Client: My target is a DUF4143 domain-containing protein from Bacillales: MNLKGDISTFFRFLEVGVFETENEFSLQHELGIFLRTMIESPYKLQFGRSVNFFYPNEKGQKSEIDIVIYNPATEERYGIELNFPNKGQHVEQMFHLIKDIKFMEEVKKLGFTKTYAVTYVEDALYYRGSKTDGIYAYFRSNKPIQGVIQKHGGKKEESLQIENTYKVRWNSLGNGGKYYIVET

The starting design is a 63-residue minibinder: GFTEEDKELLKEMLDKIMAAHAGTKNKELRKALAAAQDKFNDPDVTDEELRDGFKAVMEEVRQ

How does it sit on the target?

Consultant: The predictions cannot place it there with any certainty. Every structure and binding effect we discuss is a computed estimate that only experiments could confirm.

Client: Is it true that p.Leu9Phe/p.Lys55Arg would leave binding to the target unaffected?

Consultant: No, predicted binding rises, and this variant becomes the parent sequence, on which further mutations are made. The binder now takes a defined position. Its Phe9, in helix 1, lies against target Thr9, Arg12 and Phe13, while its Arg55, in helix 3, hydrogen-bonds to the backbone of the target loop at Gly17 and Val18. A broader hydrophobic face and a richer hydrogen-bond donor could both help, but their contributions cannot be separated here.

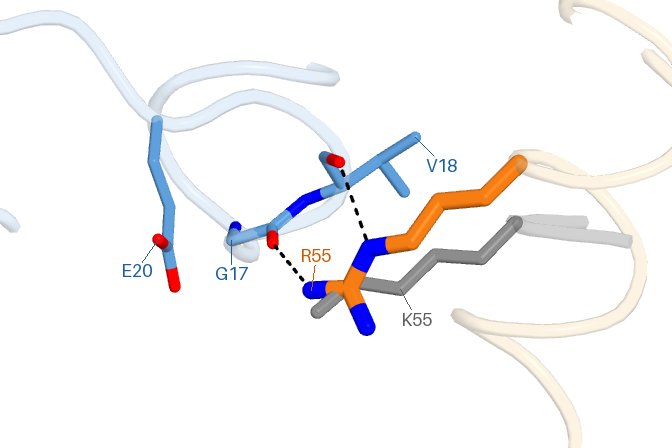
The p.Lys55Arg mutation beside target Gly17, Val18 and Glu20, with the old side chain gray, the new one orange and target residues blue. Here and below, any dashes link polar atoms that lie close in one sampled model; some don't hold up in repeat predictions, and the text doesn't count them.

Client: Does p.Phe9Ala leave binding unchanged?

Consultant: No, modelled binding goes down, so Phe9 stays. Alanine still touches target Phe13 but no longer reaches Thr9 or Arg12. The binder shifts, picking up contacts with target Val18, Phe34 and Met38, while its Met13 leaves target Thr9 and Phe13 and its His21 loses a hydrogen bond to the backbone of target Thr37. The ring seems to help hold helix 1 in place.

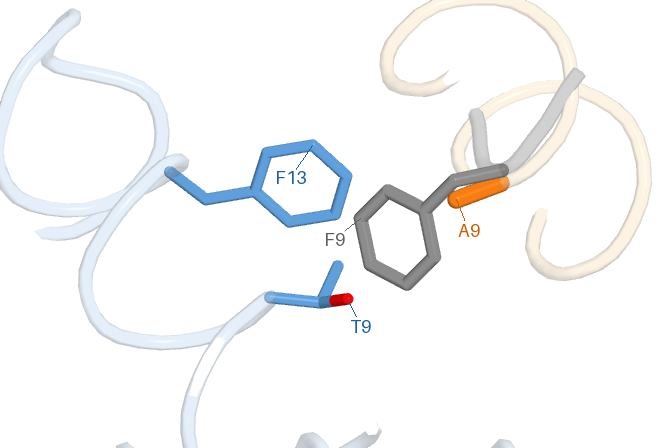
The p.Phe9Ala mutation near target Thr9 and Phe13, with the old binder laid onto the new pose.

Client: Give me a call on p.Met58Phe: keep, cut, or indifferent?

Consultant: Keep; predicted binding improves greatly, making this the parent sequence. Binder Met58, in helix 3, already meets target Phe13, Phe19, Phe34 and Thr37. Phenylalanine retains those and adds Val18, probably because a rigid ring fills this aromatic pocket better than a flexible chain. Binder Met13 also gains contact with target Met38, and binder Arg51 with target Val18.

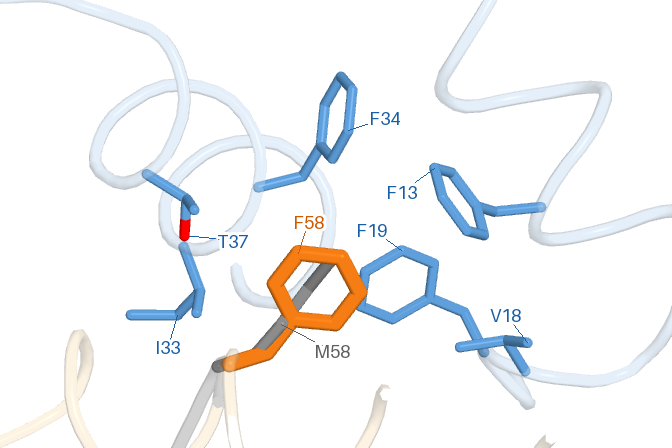
The p.Met58Phe mutation among target Phe13, Val18, Phe19, Phe34 and Thr37.

Client: Is it true that p.Asp6Ile/p.Arg62Ile would leave binding unaffected?

Consultant: No, binding is expected to drop, so the pair is discarded. The isoleucines, in helices 1 and 3, preserve contact with target Val16 and Ile33 respectively. Being uncharged, they forfeit the salt bridges from binder Asp6 to target Arg12 and from binder Arg62 to target Glu30. Binder Met13 also loses target Met38. Binder Glu5 pairs with target Arg12 instead, apparently without making up the difference.

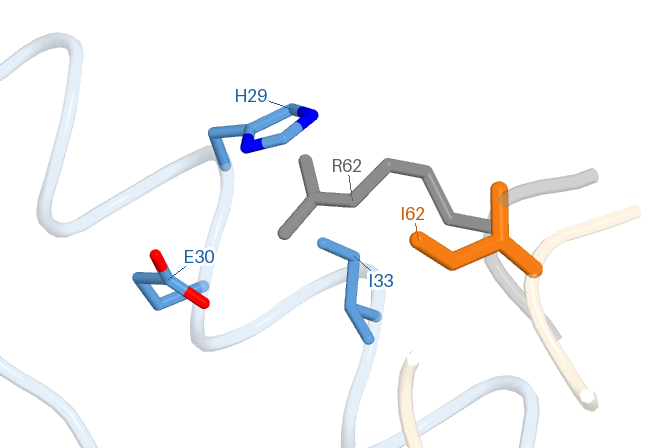
The p.Arg62Ile mutation beside target His29, Glu30 and Ile33.

Client: Does p.Leu10Pro/p.Phe58Leu leave binding unchanged?

Consultant: No, computed binding falls sharply, and the variant cannot be placed reliably. In the parent sequence, binder Leu10 touches target Phe13 and binder Phe58 occupies the pocket. Proline may disrupt helix 1, and leucine may underfill the pocket, but neither is tested alone.

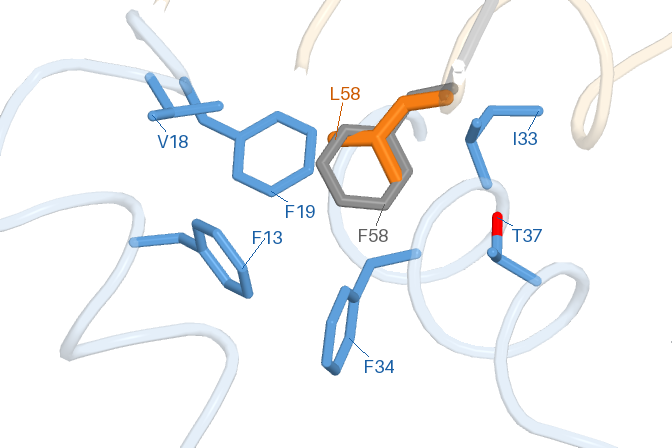
The p.Phe58Leu mutation, laid onto the parent's pose, near target Phe13, Phe19 and Phe34.

Client: Give me a call on p.Phe9His/p.Ile17Trp: keep, cut, or indifferent?

Consultant: Cut; predicted binding worsens greatly, and no dependable arrangement emerges. Histidine puts a smaller, more polar ring where binder Phe9 meets target Thr9, Arg12 and Phe13. Further along helix 1, tryptophan may be too bulky where Ile17 rests against target Thr37. Either could be responsible.

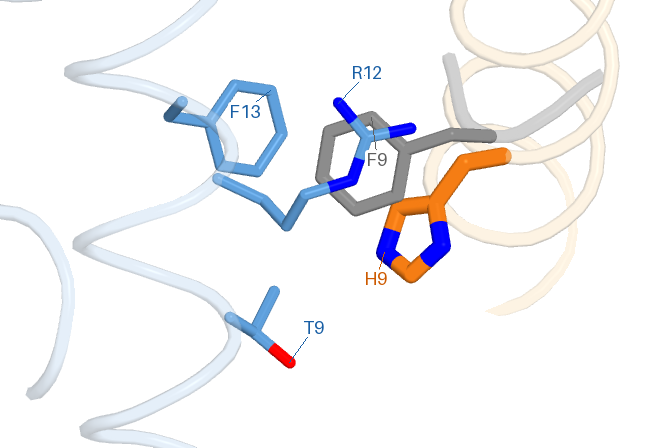
The p.Phe9His mutation, laid onto the parent's pose, near target Thr9, Arg12 and Phe13.

Client: Is it true that p.Phe9Leu/p.Phe58Val would leave binding unaffected?

Consultant: No, modelled binding drops steeply, and the binder's position becomes uncertain. Both replacements are hydrophobic, but smaller than the rings that meet target Phe13 and its neighbours. Hydrophobicity alone therefore seems insufficient for at least one of these positions.

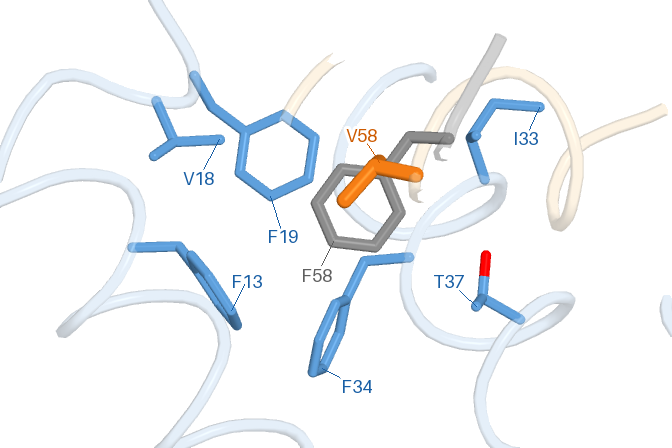
The p.Phe58Val mutation, laid onto the parent's pose, near target Phe13, Phe19 and Phe34.

Client: Does p.Phe2Leu/p.Arg62Ala leave binding unchanged?

Consultant: No, predicted binding goes up, and this becomes the parent sequence. Leu2, in the binder's opening loop, touches target Val16 as phenylalanine does. Binder Ala62 keeps contact with target Ile33 but gives up the salt bridge to Glu30, which thus looks dispensable. These contacts do not explain the gain or show which mutation supplies it.

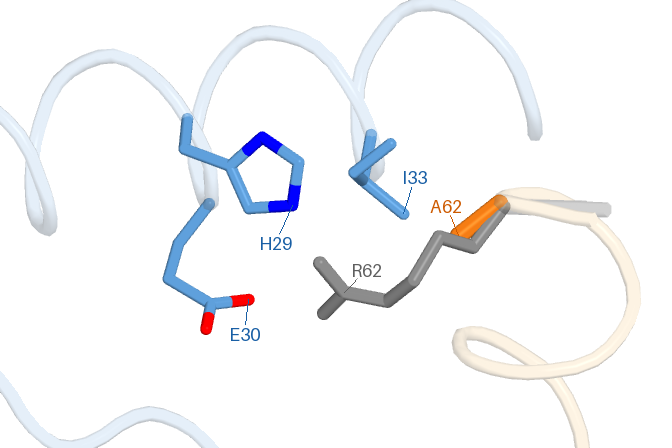
The p.Arg62Ala mutation beside target His29, Glu30 and Ile33.

Client: Your call on p.Phe9Ala/p.Phe58Arg: keep, cut, or indifferent?

Consultant: Cut; computed binding is far weaker, with no trustworthy placement. The binder loses the ring that meets target Thr9, Arg12 and Phe13, while its Arg58 would bring a charge into the largely nonpolar pocket. Burying a charge without a partner is usually costly, so both mutations plausibly hurt.

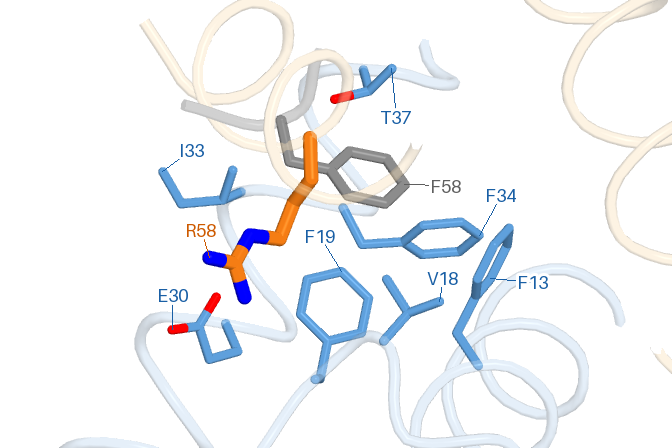
The p.Phe58Arg mutation, laid onto the parent's pose, near target Phe13, Phe19, Glu30 and Phe34.

Client: Is it true that p.Phe58Met/p.Ala62Ile would leave binding unaffected?

Consultant: No, a large drop is predicted. Binder Met58 does not reach target Val18, and binder Met13 loses target Met38, while binder Ile62 touches target Ile33 just as alanine does. Undoing the earlier gain at position 58 is the likelier cause, though isoleucine may contribute.

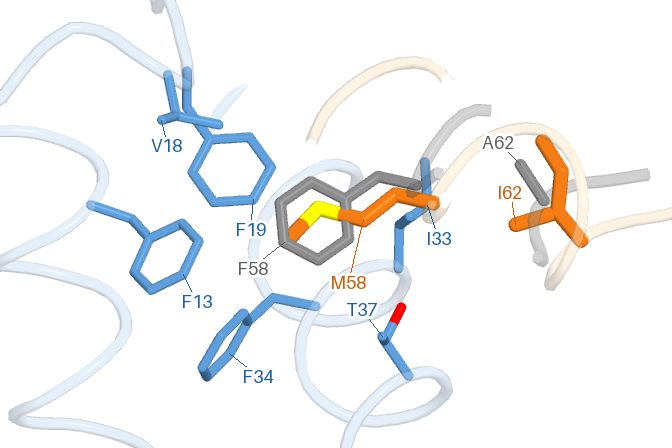
The p.Phe58Met/p.Ala62Ile mutations among target Phe13, Val18, Phe19, Ile33 and Phe34.

Client: Does p.Met13Asn leave binding unchanged?

Consultant: Yes, predicted binding is about the same, and the parent sequence stands. In helix 1, the shorter, polar asparagine keeps target Phe13 but loses Thr9 and Met38, and binder Arg55 no longer leans against target Val18. Those contacts apparently add little here.

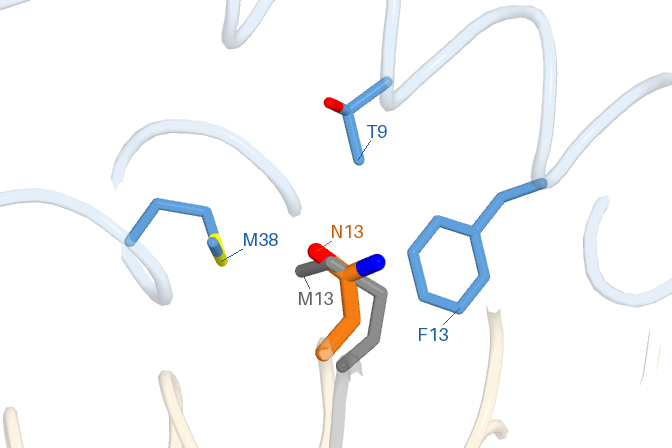
The p.Met13Asn mutation beside target Thr9, Phe13 and Met38.

Client: Give me a call on p.Leu10Ile/p.Phe54Leu: keep, cut, or indifferent?

Consultant: Cut; modelled binding worsens greatly. Binder Ile10 loses leucine's steady contact with target Phe13. Binder Leu54, in helix 3, still meets target Phe13 and Val18, though without an aromatic face. Altered branching, the missing ring or both may loosen the fit around target Phe13, however conservative the mutations look.

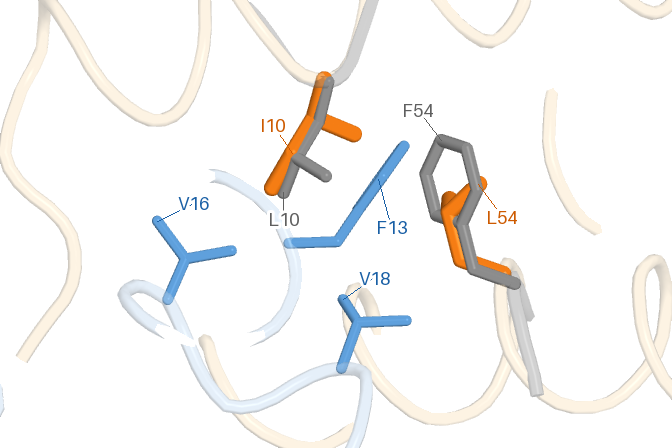
The p.Leu10Ile/p.Phe54Leu mutations near target Phe13, Val16 and Val18.

Client: Is it true that p.Ala32Leu would leave binding unaffected?

Consultant: Yes, essentially unaffected in the predictions, and it is not carried forward. Binder position 32 lies in helix 2, where neither side chain makes lasting contact with the target, so the extra bulk presumably has nothing to engage.

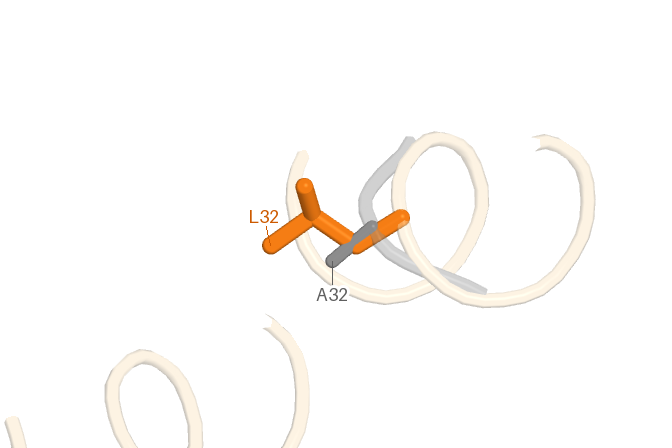
The p.Ala32Leu mutation, with no target residue close enough to draw.

Client: Does p.Arg51Leu/p.Phe58Met leave binding unchanged?

Consultant: No, computed binding goes far down. Binder Leu51, in helix 3, stays against target Gly17 and Val18, but its side chain cannot donate arginine's hydrogen bond to the Val16 backbone. Binder Met58 keeps target Val18 this time but loses Thr37, and binder Met13 loses target Met38. Methionine is again a suspect, so the hydrogen bond's worth remains unclear.

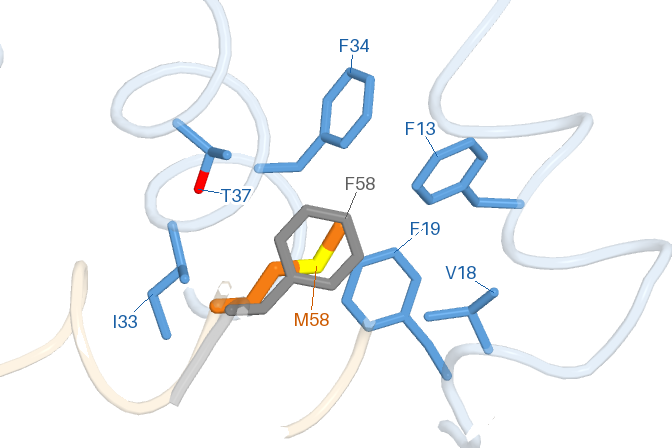
The p.Phe58Met mutation among target Phe13, Val18, Phe19, Phe34 and Thr37.

Client: Your call on p.Phe9Tyr/p.Arg51Leu: keep, cut, or indifferent?

Consultant: Cut; predicted binding is much worse. Binder Tyr9 gains a hydrogen bond to target Thr9 but loses contact with Phe13. Hydrogen bonds from binder positions 51 and 55 to the backbone of target Val16 and Val18 disappear. Binder Asp6 also parts from target Val16, and binder Met13 from target Met38. The new bond seemingly cannot repay these losses, whichever mutation drives them.

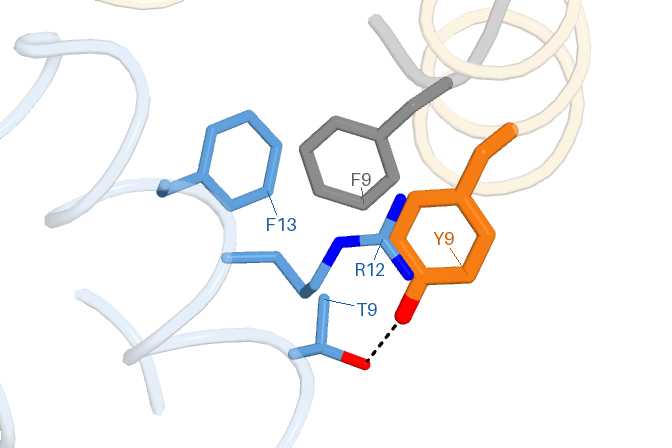
The p.Phe9Tyr mutation beside target Thr9, Arg12 and Phe13.

Client: Is it true that p.Phe58Tyr would leave binding unaffected?

Consultant: No, binding is expected to drop heavily, from just an added hydroxyl. Binder Tyr58 gains target Ile33 but loses Phe13, while binder Ile17 comes away from target Thr37 and binder Arg51 from target Val18. The pocket probably cannot accommodate the longer, polar-tipped side chain without displacing the ring.

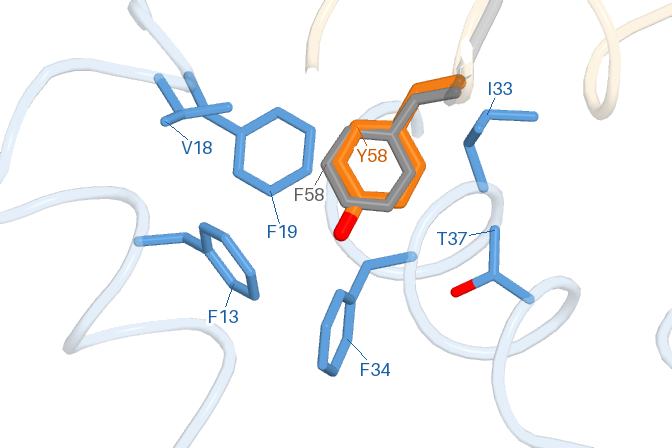
The p.Phe58Tyr mutation among target Phe13, Val18, Phe19, Ile33, Phe34 and Thr37.

Client: Does p.Phe9Ala leave binding unchanged in the current parent sequence?

Consultant: No, modelled binding goes down sharply, so Phe9 stays. Where the ring meets target Thr9, Arg12 and Phe13, alanine now maintains no contact. The penalty is larger than before, suggesting that a mutation's cost depends on the surrounding design.

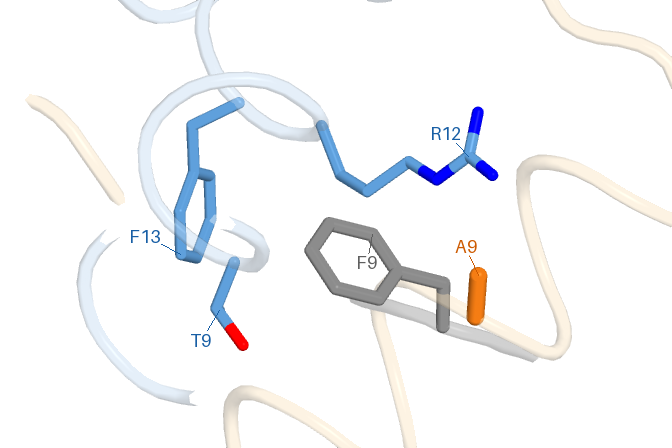
The p.Phe9Ala mutation beside target Thr9, Arg12 and Phe13.

Client: Which design comes out best overall?

Consultant: The one carrying p.Phe2Leu/p.Leu9Phe/p.Lys55Arg/p.Met58Phe/p.Arg62Ala. Its interface is confidently modelled, and its predicted binding is far better than the starting design's. Its sequence is: GLTEEDKEFLKEMLDKIMAAHAGTKNKELRKALAAAQDKFNDPDVTDEELRDGFRAVFEEVAQ

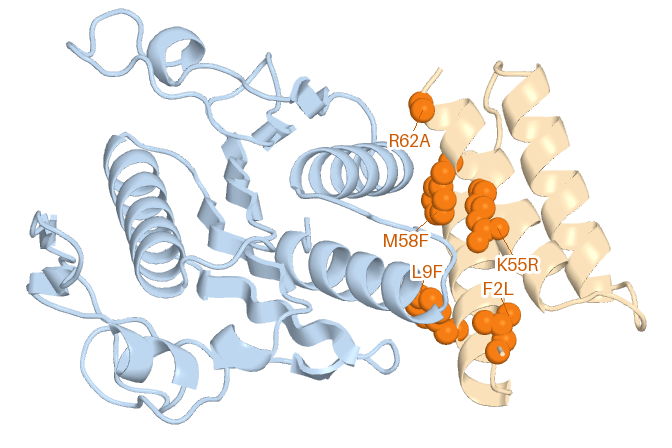
The whole final complex, with the target pale blue, the binder pale orange and side chains that differ from the start as orange spheres.

Client: So what does this target want from a binder?

Consultant: The predictions favor close hydrophobic packing around target Phe13, supplied by binder helices 1 and 3. The clearest evidence is for phenylalanine at binder position 9, against target Thr9, Arg12 and Phe13, and at position 58, in the pocket of target Phe13, Val18, Phe19, Phe34 and Thr37.

Paired mutations give less direct support to binder Leu10 and Phe54 beside that core, to binder Arg51 and Arg55 as hydrogen-bond donors to the target loop's backbone, and to binder Asp6 opposite target Arg12. Binder Leu2 and Ala62 are favored together, while position 13 tolerates asparagine and position 32 leucine.

The predictions argue against shrinking either key phenylalanine, adding polarity or charge at those positions, or putting proline in helix 1. Even tyrosine is a poor stand-in at position 58.